# Antibody Fv against immunoglobulin from Ruminococcus

Target, immunoglobulin from Ruminococcus (possibly a single domain): MSDKLIRAERETIIIYNELDDAYIIDSSVQKHIRRFDKLGYECTDTQLYDDGTVCSKSYRVPVRAISFRNPEKRKVTEEQRQAARERFAKMRAEK

Starting design: VH: EVQLVESGGGLIQPGGSLRLSCAASGLILSFYNMHWVRQAPGKGLEWVSVLRLSERTEYADSVKGRFTISRNNSKNTLYLQMNSLRAEDTAIYYCARQTYMGLASWGQGTLVTVSS VL: DIQMTQSPSSVSASVGDRVTITCRASQGISITLAWYQQKPGKAPQLLIYAASNLASGVPPRFSGSGSGTDFTLTITSLQPEDFASYYCQQATYGPPSTFGGGTKVEIK

Here is the predicted structure of the unmutated complex.
Amino acid sequence: MSDKLIRAERETIIIYNELDDAYIIDSSVQKHIRRFDKLGYECTDTQLYDDGTVCSKSYRVPVRAISFRNPEKRKVTEEQRQAARERFAKMRAEK
Amino acid sequence: EVQLVESGGGLIQPGGSLRLSCAASGLILSFYNMHWVRQAPGKGLEWVSVLRLSERTEYADSVKGRFTISRNNSKNTLYLQMNSLRAEDTAIYYCARQTYMGLASWGQGTLVTVSS
Amino acid sequence: DIQMTQSPSSVSASVGDRVTITCRASQGISITLAWYQQKPGKAPQLLIYAASNLASGVPPRFSGSGSGTDFTLTITSLQPEDFASYYCQQATYGPPSTFGGGTKVEIK
Repeated sequence: MSDKLIRAERETIIIYNELDDAYIIDSSVQKHIRRFDKLGYECTDTQLYDDGTVCSKSYRVPVRAISFRNPEKRKVTEEQRQAARERFAKMRAEK
Repeated sequence: EVQLVESGGGLIQPGGSLRLSCAASGLILSFYNMHWVRQAPGKGLEWVSVLRLSERTEYADSVKGRFTISRNNSKNTLYLQMNSLRAEDTAIYYCARQTYMGLASWGQGTLVTVSS
Repeated sequence: DIQMTQSPSSVSASVGDRVTITCRASQGISITLAWYQQKPGKAPQLLIYAASNLASGVPPRFSGSGSGTDFTLTITSLQPEDFASYYCQQATYGPPSTFGGGTKVEIK
């Protein structure tokens, strides 16, 4: 590709279909590409810009590597944070 | 069952145009990188083009500027528009679906003959 | 462009023979190599992907090995249905994607 993608054109696409029973992830978002490479996902395609730098990569990702989380995060109370601080302080002192 | 069926091949004079079609069943084309590969009579395989699931395209140098890969998602059909045809474009043209690091599904091919 | 040099261009063999086909890439391609079988008048079929993984339905007499630049397809006991042409392909899918010149395996 001759022209670099601008921010609005960069995307991560995740596709699941039952035929393959796996996820296909295609990304032109550089931080996602670095993360997927670090995680060791199987790269199935690479597209380069004309200057040889990576434009996008595709990956085959097993089903168990993807989970759909509840967006409601558990809140940690001040009591729980304080108890954790006290446990860590106690462990350091016992050395 | 995955099936790819090419059509639109035929005899054409040099400088002519032709559009090949690849109708797919048992899969959604837009989920995969789709390729055209050709084979001249008695010769080996030559990669021609890819349409990625991202809709970005790439072409072999021998066909750049003359051939255009595209698809119609509602018809689940891949196309190869071939312009300014030359004798060296004579080949069986296959469409192929990429899975993993290989072309796992192939059509039967359609013959294009470019001759005076 | 990555050139794929495949050898031999043809081999005459008998049923039961061991056949070895090699493919060399002009630069390192890691394990991103595929092998295809093509019978006369038919479309190619995927035999091996990622250098060594058998495609679905491929008999275990086929095996692939190698990484980097040097790759091998081996048929350990040639059967009548194995008389065909064989192609390697560099499958990094950075264009251009390229095939080897092919190897025709024929009856001796």

All structures and effects described here came from computation, not from experiment.

## CDR-H2 and CDR-H3

Step 1, VH R56L in CDR-H2 (each chain numbered sequentially), was expected to reduce affinity. Arg56 had rested against target Met1 and Gln47 and hydrogen-bonded to target Gln47 and Ser56. The variant could not be placed reliably, but leucine's inability to form those bonds was a likely cause. The starting design remained the incumbent.

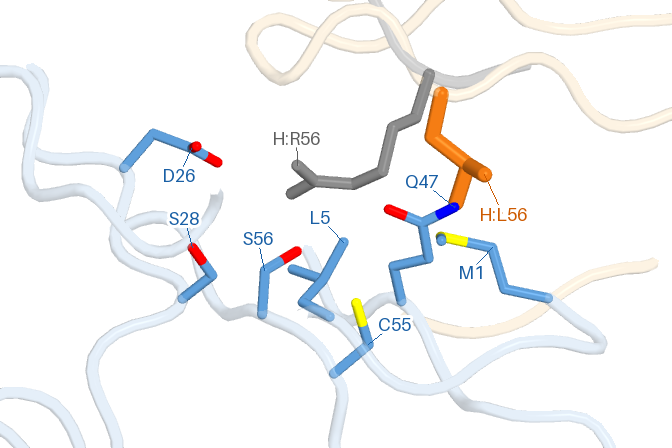
VH R56L overlaid on the earlier pose, with the old side chain gray, the new one orange and target residues, including Met1, Gln47 and Ser56, blue. Each close-up shows one of several predicted models, with close polar atoms joined by dashes; the text goes by what most predictions agree on, which may be fewer bonds.

Step 2 paired VH R52Y+S54Q and was also expected to reduce affinity. Arg52 had formed a salt bridge with target Asp45, while Ser54 only grazed target Ile13 and Asp26. Losing the charge may have mattered, but there was no dependable pose and neither swap was isolated here. Both were dropped.

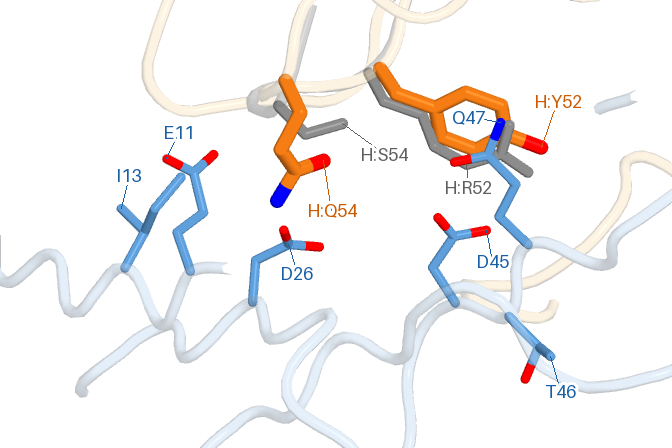
VH R52Y+S54Q overlaid on the earlier pose, near target Ile13, Asp26, Asp45 and Gln47.

In step 3, VH L53V reduced the expected affinity and was discarded. Leu53 had lain against target Asp26. The shorter, branched valine may not have reached as far, although its placement was uncertain.

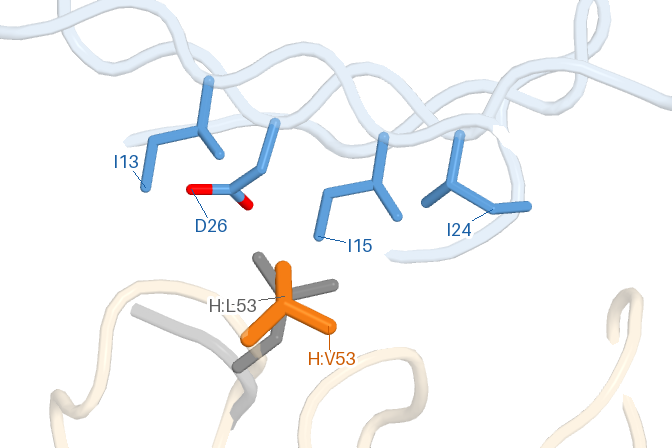
VH L53V beside target Ile13, Ile15, Ile24 and Asp26.

Step 4, VH G102I in CDR-H3, was expected to reduce affinity, so glycine stayed. Gly102 had no persistent target contact and the variant gave no reliable pose, leaving the result unexplained by contacts. The loop may have needed glycine's small size or backbone freedom.

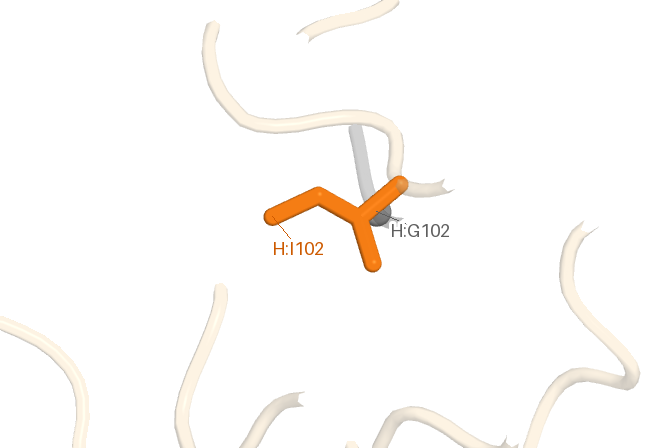
VH G102I overlaid on the earlier pose, with no target residue close enough to draw.

VH L53F, in step 5, was predicted to reduce affinity and was set aside. Leucine's contact with target Asp26 was again at stake, and phenylalanine could not be positioned with confidence. With both a smaller and a larger hydrophobic residue faring worse, the site seemed to favor leucine's shape.

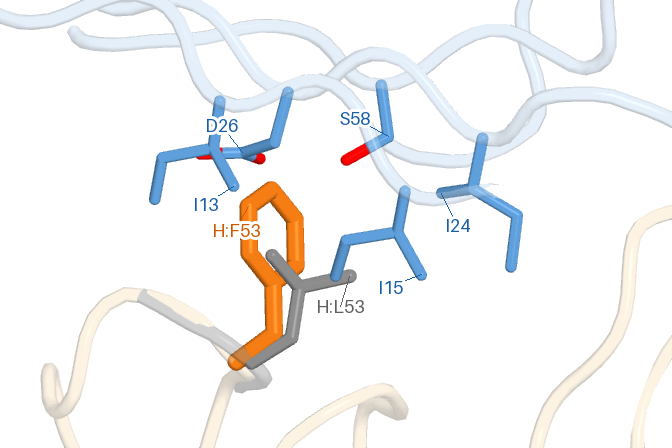
VH L53F overlaid on the earlier pose, near target Ile13, Ile15, Ile24 and Asp26.

## CDR-L3 and the target strand around Asp45

Step 6, VL P95Y in CDR-L3, was expected to enhance affinity. Proline had made no lasting contact, whereas tyrosine lay against target Asp45 and hydrogen-bonded to it. Its long ring and hydroxyl plausibly suited that carboxylate. VH Arg52 also gained a salt bridge to target Asp26 and hydrogen bonds to target Gln47 and Ser56. This design became the incumbent.

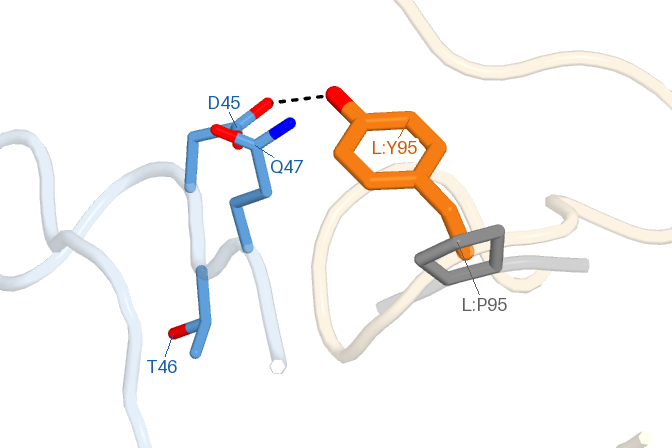
VL P95Y beside target Asp45, Thr46 and Gln47.

In step 7, VL G94N left the expected affinity about the same. Glycine had brushed target Thr46, and asparagine instead settled against target Leu48. That contact, with no hydrogen bond to the target, apparently added little, and the incumbent kept glycine.

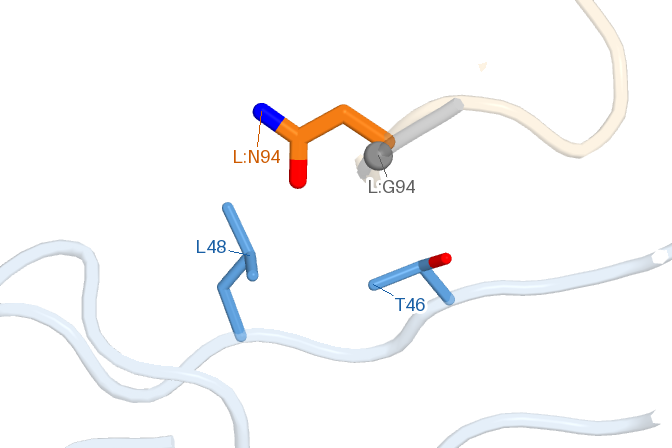
VL G94N beside target Thr46 and Leu48.

## The VH loops and their edges

Step 8, VH S54R in CDR-H2, was expected to reduce affinity sharply and was rejected. Ser54 had sat just within reach of target Glu11, Ile13 and Asp26. Despite the nearby acids, the arginine variant had no trustworthy pose, suggesting that room mattered more than complementary charge.

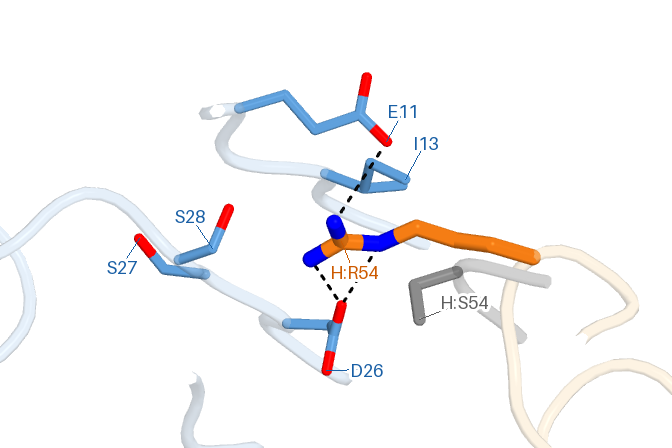
VH S54R near target Glu11, Ile13 and Asp26.

VH Y32I+Y100Q, in step 9, brought a large reduction in expected affinity. Tyr32 in CDR-H1 had hydrogen-bonded to target Asn17 and Asp20, and Tyr100 in CDR-H3 had leaned on and hydrogen-bonded to target Arg60. Neither replacement offered tyrosine's combination of ring and hydroxyl. The new pose was uncertain and the blame could not be divided, so both tyrosines stayed.

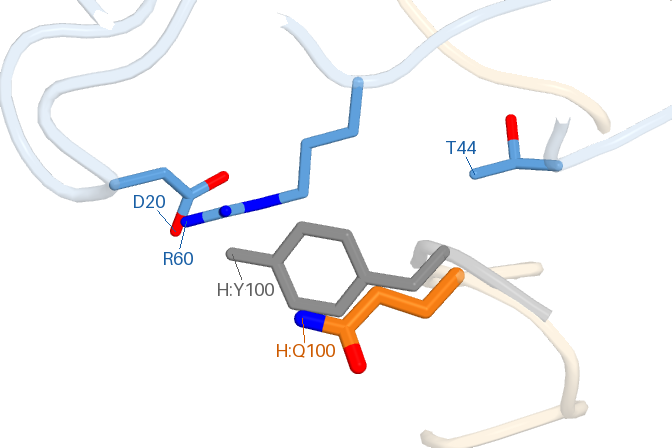
VH Y100Q near target Asp20, Thr44 and Arg60.

Step 10, VH E55G in CDR-H2, was expected to leave affinity essentially unchanged. Neither residue held a steady contact with the target, so the side chain probably contributed little. The incumbent retained Glu55.

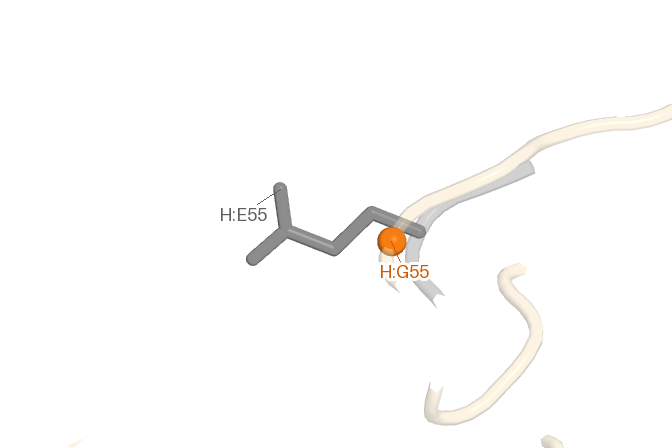
VH E55G, with no target residue close enough to draw.

Step 11 tested VH S54Q alone, which was expected to reduce affinity. Where serine had hardly made contact, glutamine pressed against target Glu11 and Ile13 and hydrogen-bonded to target Asp26. However, VH Arg56 lost its contact with target Leu5, and VL Thr92 its packing against target Thr44. The longer side chain may have shifted the wider interface, and it was not kept.

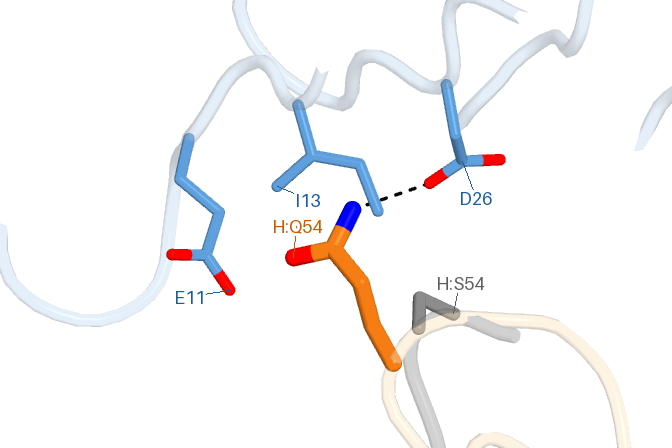
VH S54Q beside target Glu11, Ile13 and Asp26.

In step 12, VH G26I+S54R was predicted to reduce affinity greatly and was discarded. Gly26 in CDR-H1 had only skimmed target Leu19, as Ser54 had its own target neighbors. No reliable pose emerged. S54R alone had already caused a large predicted drop, so the effect of G26I remained unknown.

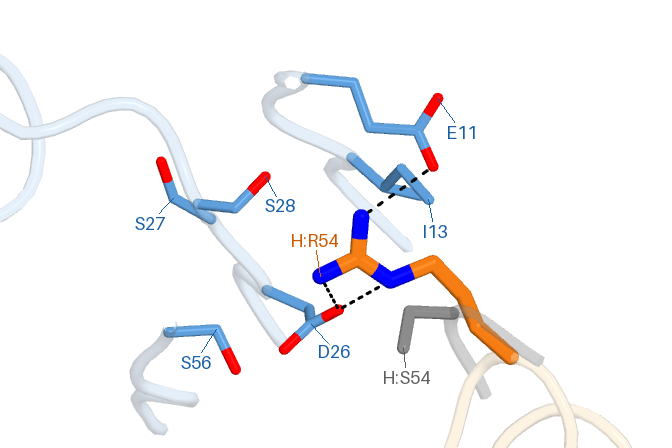
VH S54R near target Glu11, Ile13, Asp26 and Ser28.

Step 13, VH G26H, reduced the expected affinity and left the incumbent in place. Glycine's faint contact with target Leu19 explained little, and histidine could not be placed confidently. The loop may have relied on a backbone shape that glycine adopts easily.

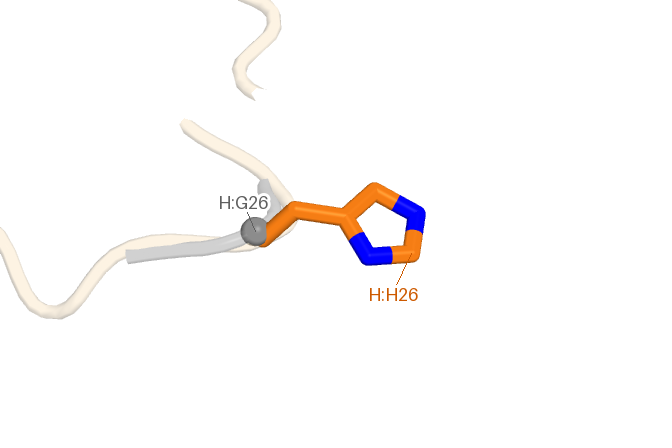
VH G26H overlaid on the earlier pose, with no target residue close enough to draw.

For step 14, VH R56S+Y100Q, a steep reduction in affinity was expected. In the incumbent, Arg56 touched target Met1 and Leu5, formed a salt bridge with target Asp26 and hydrogen-bonded to target Gln47 and Ser56, while Tyr100 engaged target Arg60. Serine lacked the reach and charge, and glutamine the ring. The pose was unresolved and either loss could have contributed. Neither swap was kept.

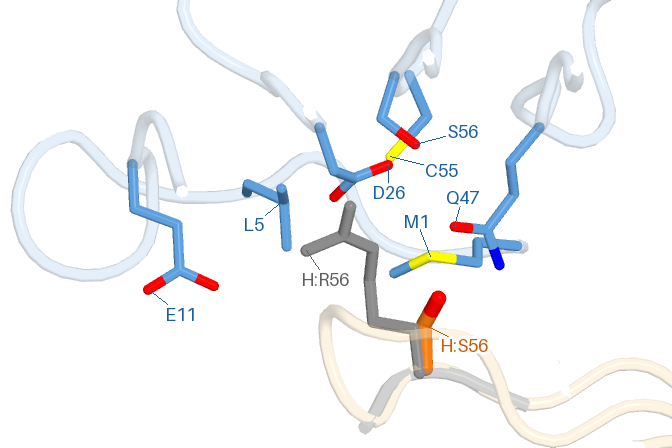
VH R56S overlaid on the earlier pose, near target Met1, Leu5, Asp26, Gln47 and Ser56.

Step 15, VH R56K + VL Y95R, was likewise expected to reduce affinity greatly and was rejected. Lysine kept the charge of Arg56 but not the broad guanidinium group suited to bridging target Asp26, Gln47 and Ser56. The VL swap removed the tyrosine that had engaged target Asp45. Positive charge at both sites was apparently not enough, but the pose was unreliable and the two effects could not be separated.

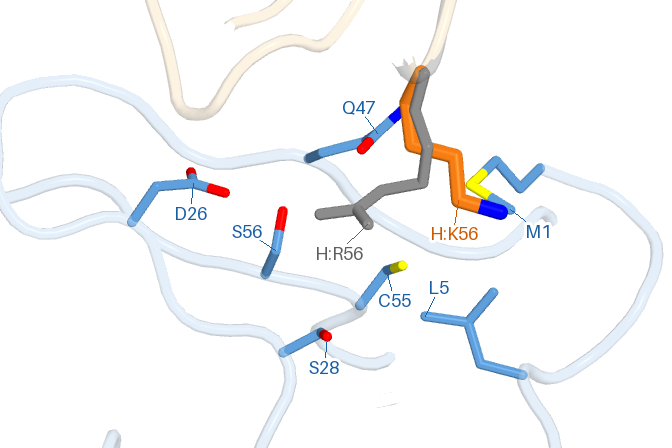
VH R56K overlaid on the earlier pose, near target Asp26, Gln47 and Ser56.

## CDR-L3 and CDR-H2 around target Gln47

Step 16, VL T92G in CDR-L3, was expected to enhance affinity. Threonine had lain against target Thr44 and Asp45 and hydrogen-bonded to the backbone of that Thr44. Glycine gave up those contacts, kept the backbone-to-backbone bond with target Thr46 and added another from its own backbone to the same residue. Removing the side chain may have let the loop fit the strand more closely. This became the incumbent, with VL P95Y retained.

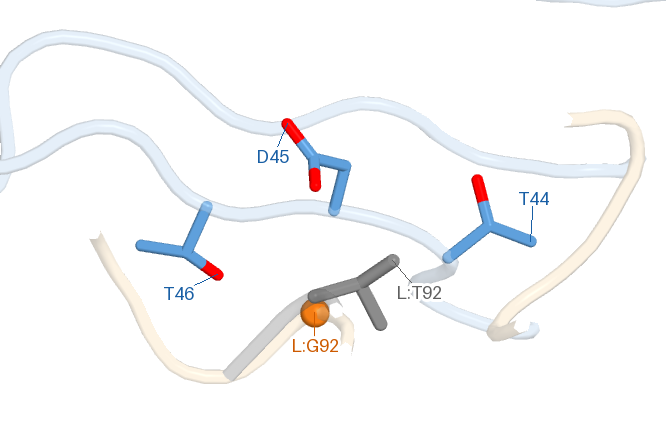
VL T92G beside target Thr44, Asp45 and Thr46.

In step 17, VH E58N in CDR-H2 was expected to reduce affinity, and the incumbent stood. The swap shortened the side chain and removed its charge, but both residues hydrogen-bonded to target Gln47, so the contacts did not explain the result.

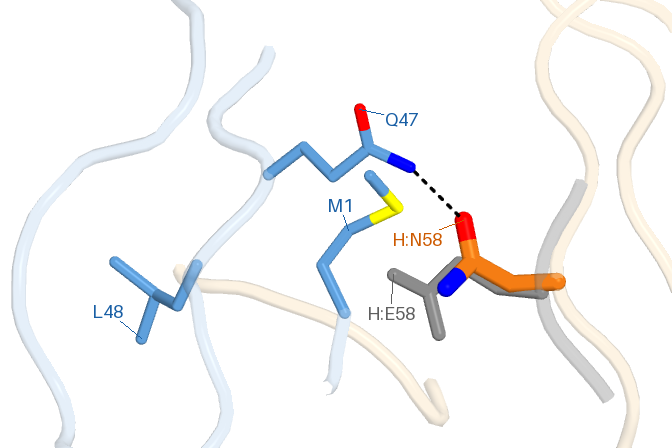
VH E58N near target Met1, Gln47 and Leu48.

Step 18 combined VH E58N + VL G94N and was expected to enhance affinity. VH Asn58 kept the bond to target Gln47. Where VL Gly94 had grazed target Thr46 and Leu48, asparagine rested on Leu48 and hydrogen-bonded to its backbone and to target Gln47. Elsewhere, VH Tyr100, VH Met101 and VL Tyr93 gained contacts with target Glu42, Cys43 and Leu48, respectively, while VH Arg52 lost its salt bridges to target Asp26 and Asp45 and a hydrogen bond to target Ser58.

Both swaps were kept. Neither had helped alone, which suggested cooperation around target Gln47, although the lone G94N test predated VL T92G.

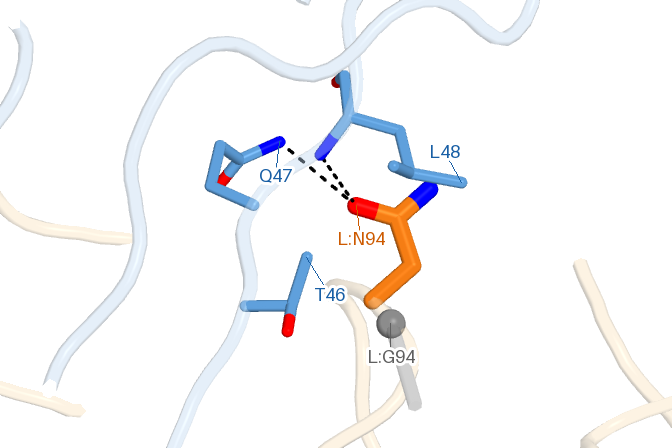
VL G94N beside target Thr46, Gln47 and Leu48.

## The whole interface

The best design carried VH E58N and VL T92G+G94N+P95Y. Together these were expected to enhance affinity greatly over the start, with moderate confidence in the modelled interface.

Final design: VH: EVQLVESGGGLIQPGGSLRLSCAASGLILSFYNMHWVRQAPGKGLEWVSVLRLSERTNYADSVKGRFTISRNNSKNTLYLQMNSLRAEDTAIYYCARQTYMGLASWGQGTLVTVSS VL: DIQMTQSPSSVSASVGDRVTITCRASQGISITLAWYQQKPGKAPQLLIYAASNLASGVPPRFSGSGSGTDFTLTITSLQPEDFASYYCQQAGYNYPSTFGGGTKVEIK

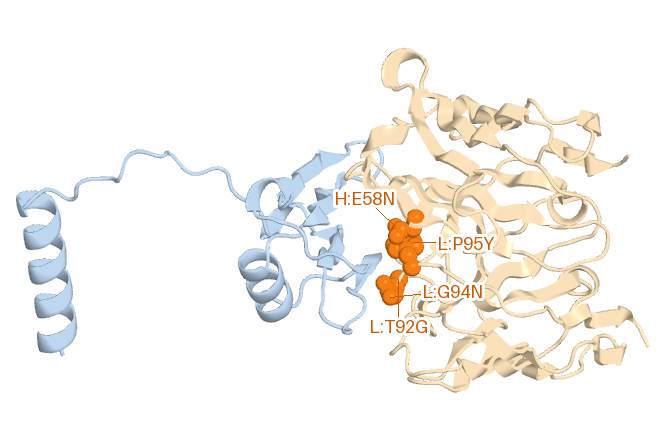
The final complex, with the target pale blue, the binder pale orange and side chains that differ from the start as orange spheres.

The predictions favored hydrogen bonding and close packing along target Thr44 to Leu48. On VL, that meant glycine at 92 for backbone bonding, tyrosines at 93 and 95 against target Leu48 and Asp45, and asparagine at 94, accompanied by VH Asn58. Polar VH Asn33 and Gln98 bonded to the same strand, while VH Tyr100 and Met101 supplied bulk against target Glu42 to Thr44 and Arg60. Around target Ile13, Ile15, Asn17 and Ile24, the preferred design kept aromatic VH Phe31 and Tyr32 and medium-sized, hydrophobic VH Leu53.

They also favored keeping VH Arg52 and Arg56, since every variant replacing either fared worse, though Arg52 ended up only resting on target Gln47 and Arg56 was not among the final contacts. They disfavored larger side chains at VH Gly26, Ser54 and Gly102, valine or phenylalanine at VH 53, and the paired swaps that removed interface tyrosines.